The target was a DUF488 domain-containing protein from the Terrabacteria group.

Target sequence: MAHIQLKRVYTAAQREDGVRVLVDRLWPRGVVKGDGRVSCWLKEVAPTHELRRTFHRDHDFAAFARNYRTELSEREEAKEALRQLCALAKTVERVTLVFASKDEQHNNAVVLRNVLFKTCHL

Starting nanobody, numbered sequentially along the chain: QVQLVESGGSLVQPGGSLRLSCAASGRTSEINIMGWFRQAPGKEREFVAAIPKGGGVINYADSAKGRFTLSRDNTKNTVYLQMNSLKPDDTAVYYCAAIELVSSPRSYGFTFYWGQGTQVTVSS

Modelled complex:
């Protein structure tokens, strides 16, 4: 339905998911290469370890989202990864951003989808 | 690792047609998606059309829908872009693109391979 959707990486892959892009900096435990849950891992688009640790400590999602958007606009590694993700998203019917967090409302993939929607002209 | 060679770019009048081709060589078994982007002078490179390996849904940019047709031959190493009803706004360098997806805990990211481009000019 939506061109960009979000799912936890642990959900079974469905045909409608299209390309399942892992957007966490760490590979999720228990996910095996070739089982279809991750089509590609775009590690460089993920929040830095420092930002992830800060959010884990203070649980301030508003600050996390602001700081993550800044990383995506100012860090060269993240800027390039975002451009590549945007180009990929245009070439396929659907991208599913996959993530490990149990909090499906307050995570990096939610922030990233909004950034893609505003900057990628999908 | 993968080389892409475009051909078919030319000068045409508005309303005309062109057929672009892109031949891939090298490690082509690793390619998951092939397609076309374009870049007009002073503008960012923009998506035109793409086809996944093995078929499936061909995705077109809105500017291409109804006028352009992307196809792949039986070898799946070559894609074609048939461009009809060309307009001055279609003037650009057209780049073939191929995408390799990587899905491993030891290897990550995905790689865009780009050709050198072929010039399409639509002008009276």
């Amino acid at each position: 339905m939506a061109h960009i959707q979000l799912k936890r990486v642990y959900t079974a892959a469905q045909r409608e998911d299209g390309v399942r892009v892992l957007v966490d900096r760490l590979w999720p435990r228990g996910v095996v290469k070739g089982d279809g849950r991750v089509s590609c891992w775009l590690k460089e688009v993920a929040p830095t370890h420092e930002l992830r640790r800060t959010f884990h400590r203070d649980h301030d999602f508003a600050a996390f989202a602001r700081n993550y958007r800044t990383e995506l606009s100012e860090r060269e590694e993240a800027k390039e990864a975002l451009r590549q993700l945007c180009a990929l998203a245009k070439t396929v019917e659907r991208v599913t951003l996959v993530f490990a967090s149990k909090d499906e409302q307050h995570n990096n993939a939610v922030v990233l989808r909004n950034v893609l929607f505003k900057t990628c002209h999908l | 690792q993968v080389q892409l060679v475009e051909s078919g770019g030319s000068l045409v009048q508005p309303g005309g047609s062109l057929r672009l081709s892109c031949a891939a060589s090298g490690r082509t078994s690793e390619i998951n998606i092939m397609g076309w982007f374009r870049q007009a002078p002073g503008k960012e490179r923009e998506f035109v059309a793409a086809i996944p390996k093995g078929g499936g849904v061909i995705n077109y940019a809105d500017s291409a829908k109804g006028r352009f047709t992307l196809s792949r031959d039986n070898t799946k190493n070559t894609v074609y872009l048939q461009m009809n009803s060309l307009k001055p706004d279609d003037t650009a360098v057209y780049y073939c693109a191929a995408i390799e997806l990587v899905s491993s805990p030891r290897s990550y990211g995905f790689t865009f391979y780009w050709g050198q481009g072929t010039q399409v000019t639509v002008s009276s």

All structures and binding outcomes described here were computed, not measured.

## Round 1: Asn59Phe

Here Asn59Phe, in CDR2, sharply lowered predicted binding. The asparagine had hydrogen-bonded to the backbone of target Thr91 and rested against Thr91 and Val92, at the end of a helix. The variant could not be placed reliably on the target. Phenylalanine cannot supply that bond and was probably too bulky.

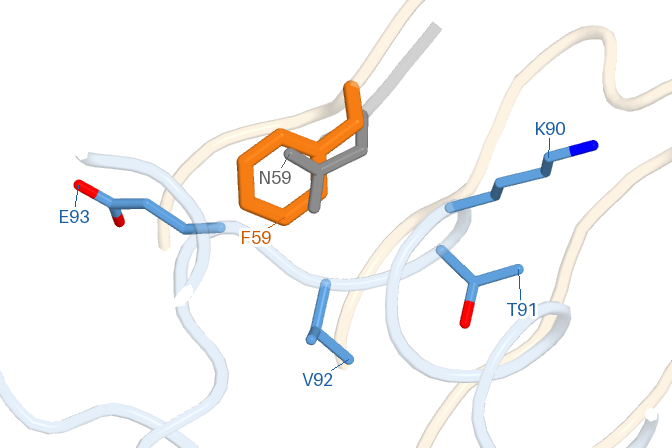
Asn59Phe beside target Lys90, Thr91, Val92 and Glu93, with the old side chain in gray, the new one in orange and target residues in blue. Throughout, dashed lines are the polar contacts of just the one model drawn; the text follows the consensus of the predictions, so the two can differ.

## Round 2: Val57Ile

Val57Ile, also in CDR2, had little effect on predicted binding and was not kept. Valine had lain against target Glu93, which isoleucine only grazed. Extra hydrocarbon presumably offered little to an acidic neighbor.

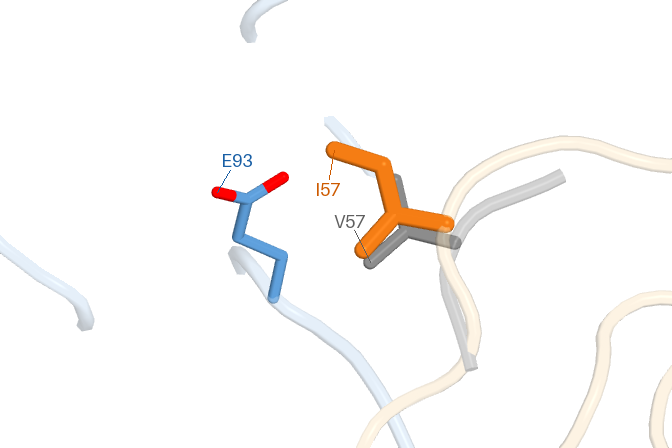
Val57Ile and target Glu93.

## Round 3: Val57Thr, Val102Ser and Arg106Gly

Predicted affinity after Val57Thr in CDR2, with Val102Ser and Arg106Gly in CDR3, stood far above that of the baseline, and all three were carried forward. Threonine, shaped like valine but bearing a hydroxyl, added a hydrogen bond to target Glu93. Ser102 preserved the backbone-to-backbone hydrogen bond with target Trp41, while neither residue at 106 made steady contact. Nearby, binder Ser103 reached target Trp27, and the backbone of binder Pro105 bonded to target Lys43. The gain could not be assigned to any one mutation.

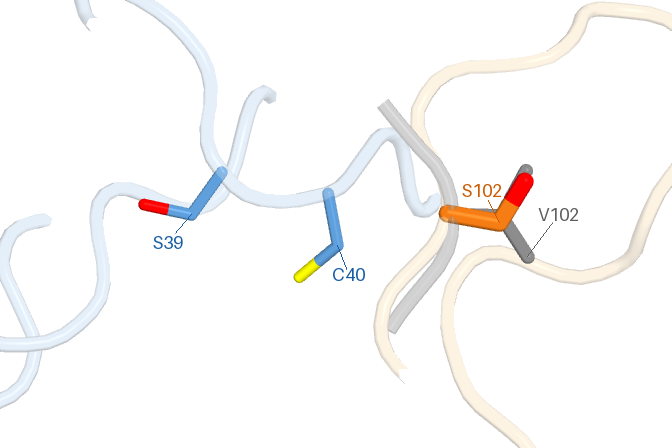
Val102Ser with target Ser39 and Cys40.

## Round 4: Gly109Leu

Here Gly109Leu, in CDR3, greatly reduced modelled binding. Glycine had made a backbone hydrogen bond with target Trp41, whereas leucine merely brushed Cys40 and Trp41. Binder Asn59 also stopped resting on target Thr91 and Val92. The loop may have needed glycine's small size or flexibility to lie close to the target.

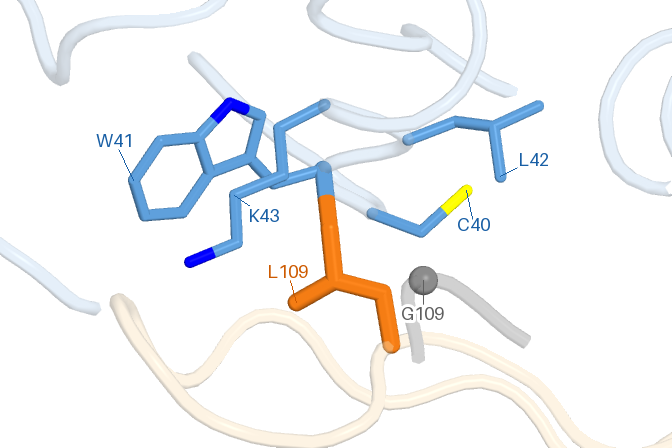
Gly109Leu beside target Cys40, Trp41, Leu42 and Lys43.

## Round 5: Ala50Tyr

Ala50Tyr, in CDR2, severely weakened predicted binding. Alanine's methyl group had sat against target Thr91, and with tyrosine no dependable binding arrangement emerged. The space beside the helix was probably too tight for a ring.

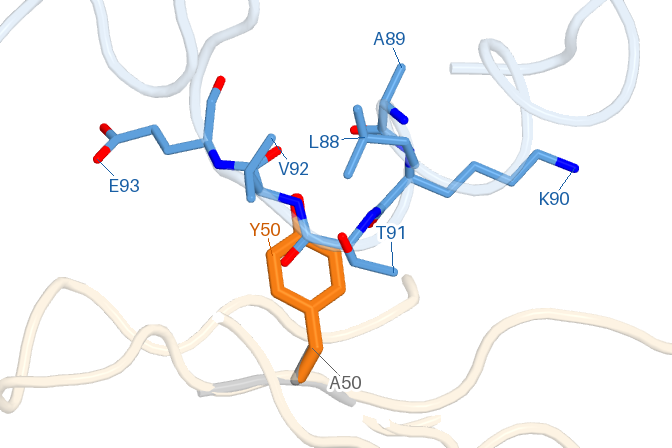
Ala50Tyr laid onto the earlier design's pose, with target Leu88 through Glu93.

## Round 6: Phe110Ser

Expected affinity after Phe110Ser, in CDR3, fell far below that of the baseline. The ring had nestled among target Leu42, Gln84, Leu85 and Leu88, but serine held no lasting contact. Binder Ile99 also lost touch with target Leu88. A small polar residue apparently left this largely hydrophobic patch unfilled.

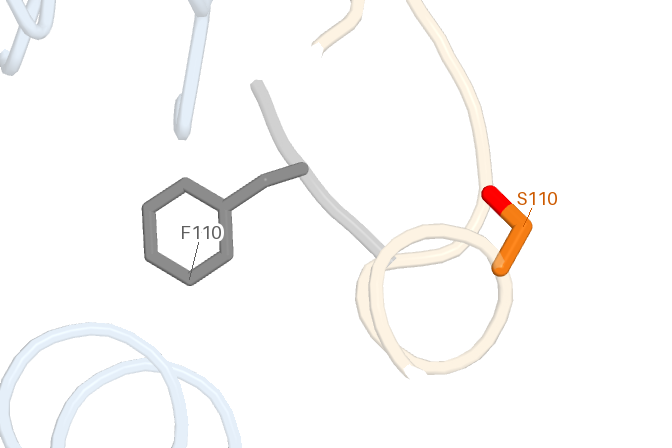
Phe110Ser with the old binder laid onto the new pose, where no target residue is close enough to be drawn.

## Round 7: Ser102Lys

Here Ser102Lys lowered predicted binding by a wide margin. The backbone bond to target Trp41 survived, but binder Ser103 left target Trp27, and binder Pro105 lost target Trp41 and Lys43. The long, charged side chain may have unsettled the neighboring stretch of CDR3.

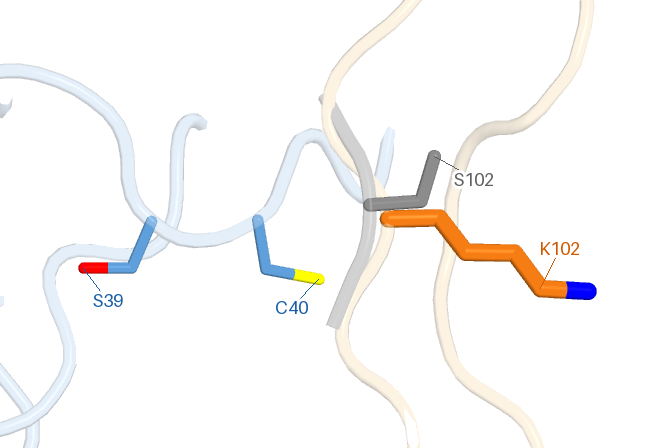
Ser102Lys with target Ser39 and Cys40.

## Round 8: Phe110Ile

Phe110Ile improved predicted binding and entered the baseline. Isoleucine gave up target Leu85 but kept Leu42, Gln84 and Leu88, and gained a backbone hydrogen bond to Gln84. Binder Leu101 settled against target Leu88, although binder Pro105 lost its bond to target Lys43. Together with the serine result, this suggested that the patch needed hydrophobic bulk, and that a compact branched chain fitted better than a ring.

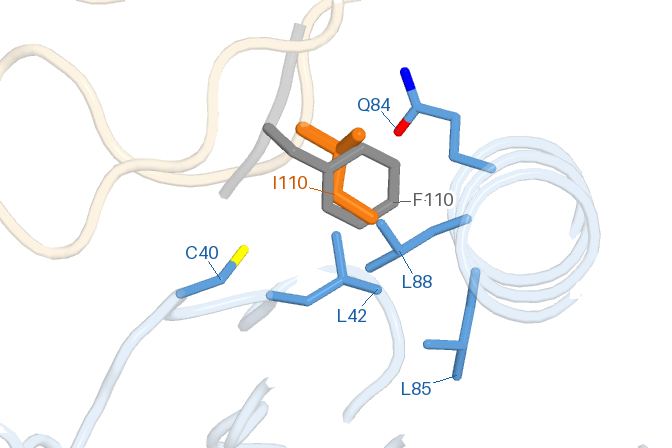
Phe110Ile among target Cys40, Leu42, Gln84, Leu85 and Leu88.

## Round 9: Tyr108Lys

Computed affinity after Tyr108Lys, in CDR3, rose above that of the baseline, and the mutation was retained. Tyrosine had lain against target Trp41, Lys43 and Glu44 and hydrogen-bonded to Glu44, while lysine only skimmed Trp41, Leu42 and Glu44. Binder Pro105 regained its bond to target Lys43, and binder Gly109 lost its bond to target Trp41. These contacts did not readily explain the gain, and no salt bridge to Glu44 appeared.

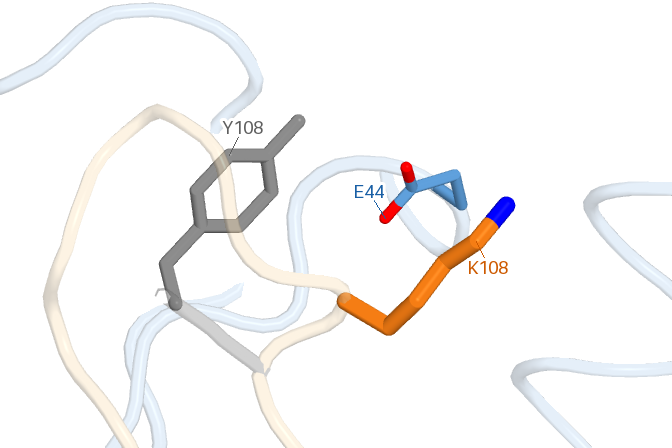
Tyr108Lys and target Glu44, with the old binder laid onto the new pose.

## Round 10: Ala50Pro

Here Ala50Pro markedly lowered predicted binding. Proline still met target Thr91, but binder Asn59 lost both its hydrogen bond to Thr91 and its contact with Thr91 and Val92. Proline's constrained backbone may have distorted CDR2, so that touching Thr91 was not enough.

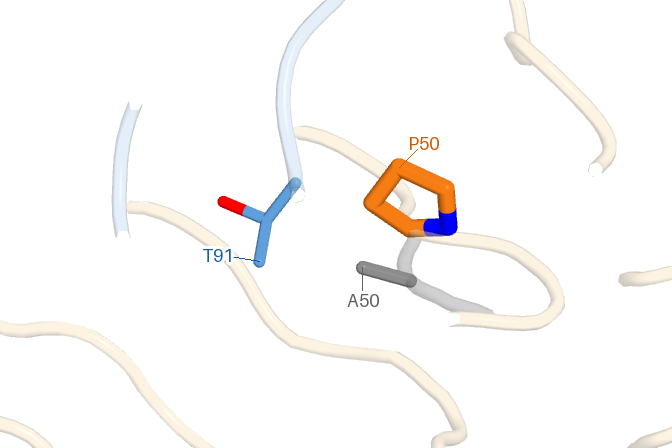
Ala50Pro against target Thr91.

## Round 11: Ile33Val, Leu101Asn and Ser103Thr

Ile33Val in CDR1, with Leu101Asn and Ser103Thr in CDR3, greatly weakened modelled binding. Ile33 had lightly touched target Leu88, Thr91 and Val92, and valine reached only Val92. Asn101 kept target Cys40 but lost Val19 and Leu88. Thr103 stayed on target Trp27, added Val38 and Cys40, and made a backbone hydrogen bond to Lys33. Lost hydrophobic contact may have outweighed these additions, though the individual effects were not separated.

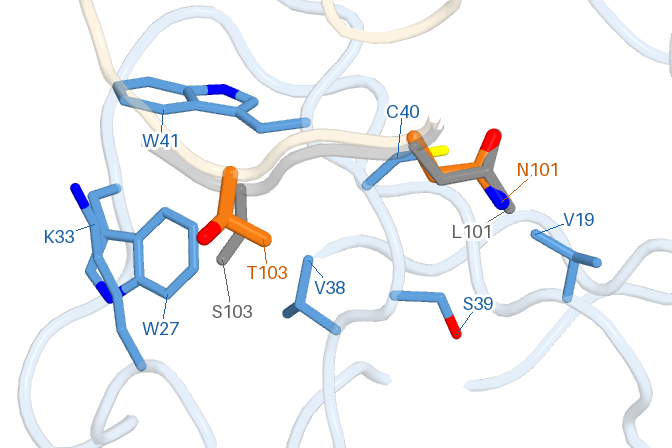
Ser103Thr and Leu101Asn with target Val19, Trp27, Lys33 and Val38 through Trp41.

## Round 12: Ile33Ala

Predicted affinity after Ile33Ala stood well below that of the baseline. The faint contacts with target Leu88, Thr91 and Val92 disappeared, and binder Asn59 no longer leaned on target Thr91. So large a penalty for such light contacts suggested that isoleucine also braced the surrounding binder loops.

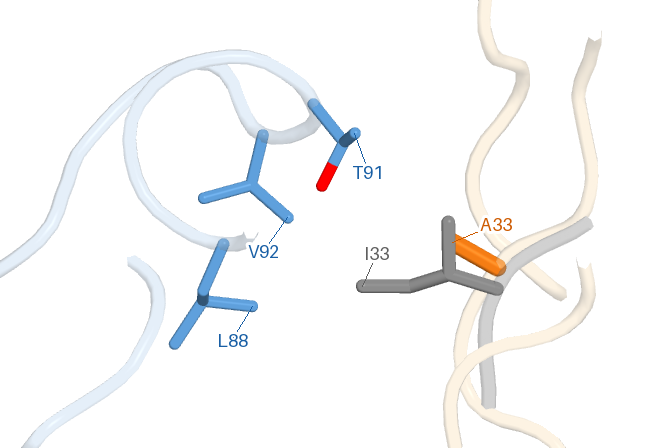
Ile33Ala near target Leu88, Thr91 and Val92.

## Round 13: Leu101His

Here Leu101His kept predicted binding roughly steady, and leucine stayed in the baseline. Histidine lost target Leu88 but still covered Cys40 and the strand residue Val19, which Asn101 had failed to reach. The position seemed to tolerate some polarity if the side chain was large enough to span both.

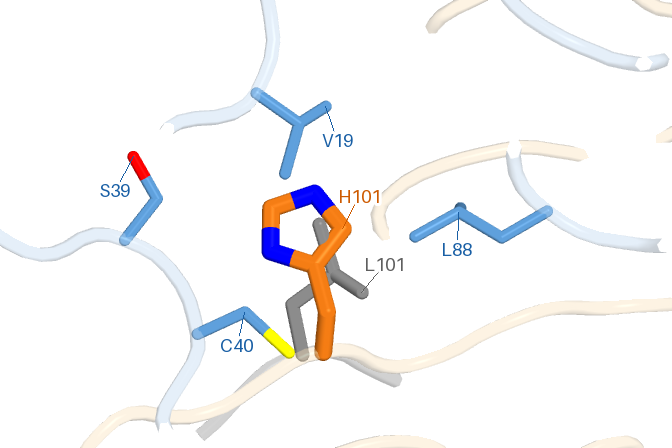
Leu101His with target Val19, Ser39, Cys40 and Leu88.

## Round 14: Ala50Thr, Ser103Arg and Ile110Gln

Ala50Thr, Ser103Arg and Ile110Gln together weakened predicted binding drastically, and the nanobody docked differently. Thr50 left target Thr91 and only grazed Val19. Arg103 and Gln110 made no stable contacts, forfeiting target Trp27 and the patch around target Leu42 and Leu88, respectively. The result agreed with the earlier sensitivity of positions 50 and 110 but did not single out a cause.

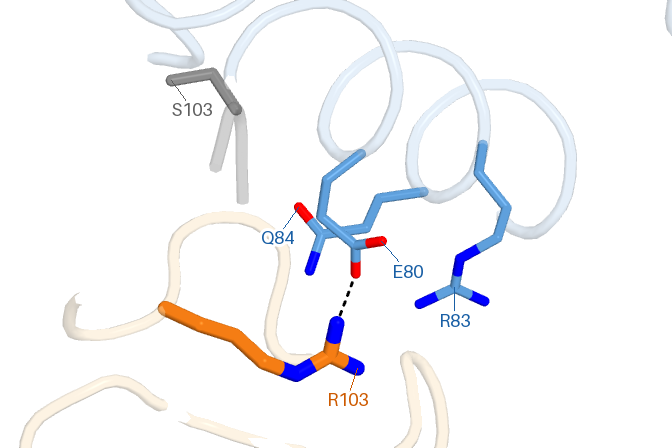
Ser103Arg with target Glu80, Arg83 and Gln84, the old binder laid onto the new pose.

## Round 15: Ser102Thr, Pro105Ile and Gly109Val

Expected affinity after Ser102Thr, Pro105Ile and Gly109Val lay far below that of the baseline. Thr102 kept the backbone bond to target Trp41. Ile105 moved onto Trp41, losing proline's contact with target Lys33 and its bond to Lys43. Val109 pressed against target Trp41 and Leu42, and binder Ile110 lost its bond to target Gln84. Crowding at 109 was a plausible contributor, given the leucine result, but was not isolated.

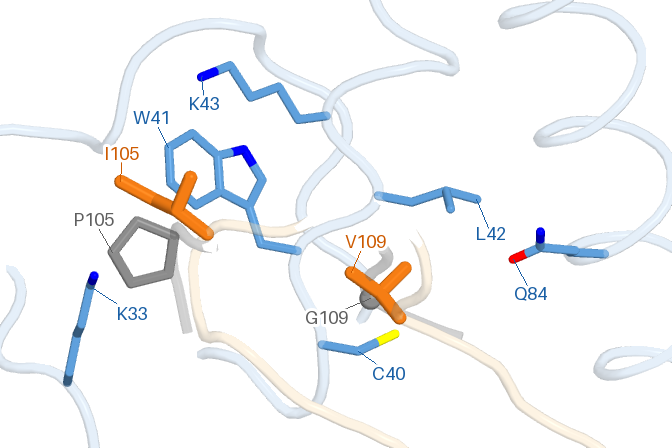
Pro105Ile and Gly109Val with target Lys33, Cys40 through Lys43, and Gln84.

## Round 16: Thr57Lys, Ile99Met and Gly109Arg

Here Thr57Lys, with Ile99Met and Gly109Arg in CDR3, strongly reduced predicted binding. Lys57 touched target Glu93 without threonine's hydrogen bond, and Met99 kept target Leu88 but lost Thr91. Arg109 lay along target Trp41 and Leu42 and formed a salt bridge with Glu44, while binder Pro105 lost its bond to target Lys43. The new charge pair evidently did not offset the combined disruption.

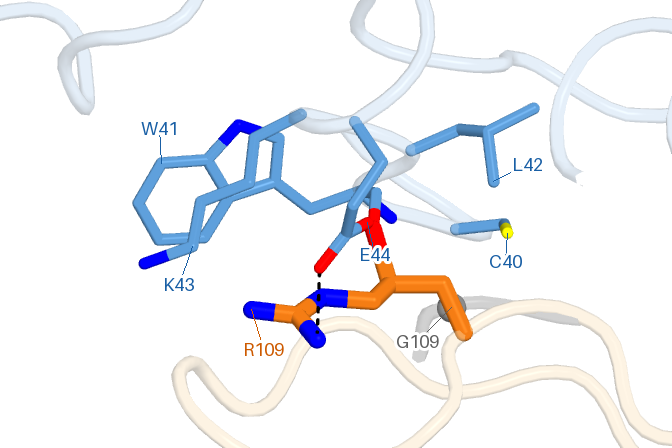
Gly109Arg beside target Cys40 through Glu44.

## Round 17: Lys108His

Lys108His had essentially no effect on computed binding and was not adopted. Lysine's glancing contacts with target Trp41, Leu42 and Glu44 narrowed to a light touch on Glu44. The earlier gain at this position may therefore have owed more to removing tyrosine than to adding a positive charge.

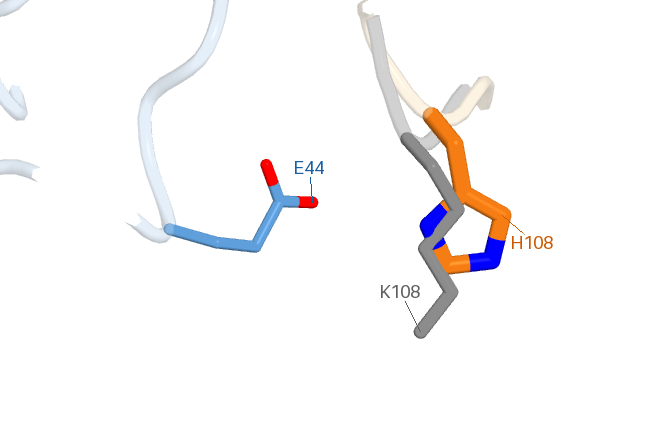
Lys108His and target Glu44.

## Round 18: Asn59Thr

Predicted affinity after Asn59Thr stood about level with that of the baseline, which remained unchanged. Threonine lost target Val92 but preserved the contact with Thr91 and the hydrogen bond to its backbone. Set against the phenylalanine result, this suggested that a small hydrogen-bonding side chain was what mattered.

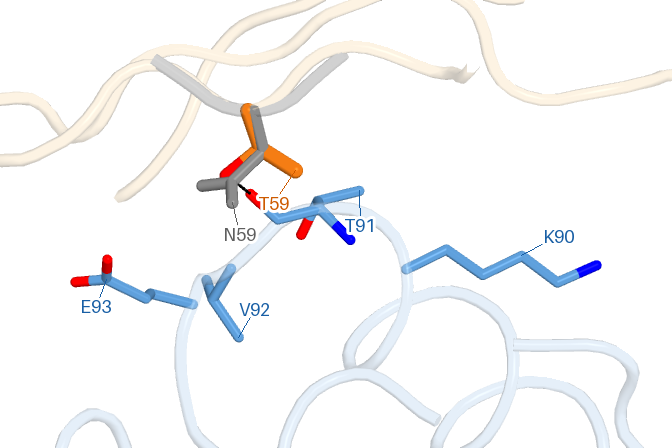
Asn59Thr with target Lys90, Thr91, Val92 and Glu93.

## The final design and the target's preferences

The best design was the baseline reached in round 9, carrying Val57Thr, Val102Ser, Arg106Gly, Tyr108Lys and Phe110Ile. Its interface was modelled with confidence, and its predicted binding far exceeded that of the starting nanobody.

Final sequence: QVQLVESGGSLVQPGGSLRLSCAASGRTSEINIMGWFRQAPGKEREFVAAIPKGGGTINYADSAKGRFTLSRDNTKNTVYLQMNSLKPDDTAVYYCAAIELSSSPGSKGITFYWGQGTQVTVSS

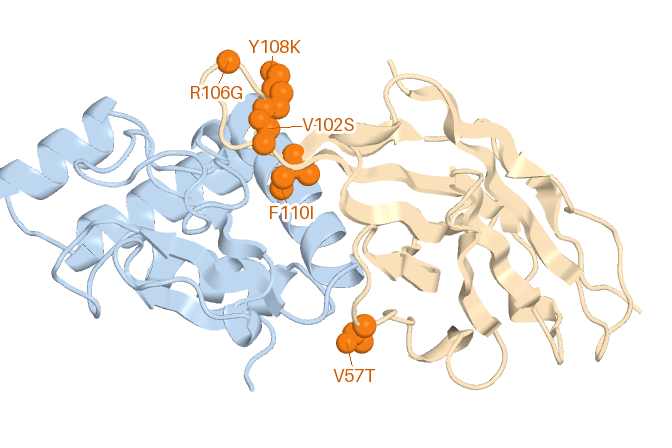
The whole final complex, with the target in pale blue, the binder in pale orange and the side chains that differ from the start as orange spheres.

The predictions favored hydrophobic cover along the target helix from Gln84 to Thr91, supplied by binder Ile99, Ile110, Phe112 and the framework residues Phe37 and Phe47. At binder position 110, facing target Leu42 and Leu88, isoleucine did better than phenylalanine and serine did far worse. Where the helix ends, the models preferred Ala50 against target Thr91, asparagine or threonine at 59 to bond with the Thr91 backbone, and Ile33 left intact. Thr57 offered target Glu93 a hydrogen bond, although its benefit was seen only in combination.

Around the target loop containing Cys40 and Trp41, the predictions favored leucine or histidine at binder position 101 to span target Val19 and Cys40, a small residue at 102 with its backbone bonded to Trp41, and lysine or histidine over tyrosine at 108. Every variant that replaced Gly109 fared much worse, even when it added contacts. The models also disfavored aromatic rings at 50 and 59, proline at 50, lysine at 102, and alanine at 33.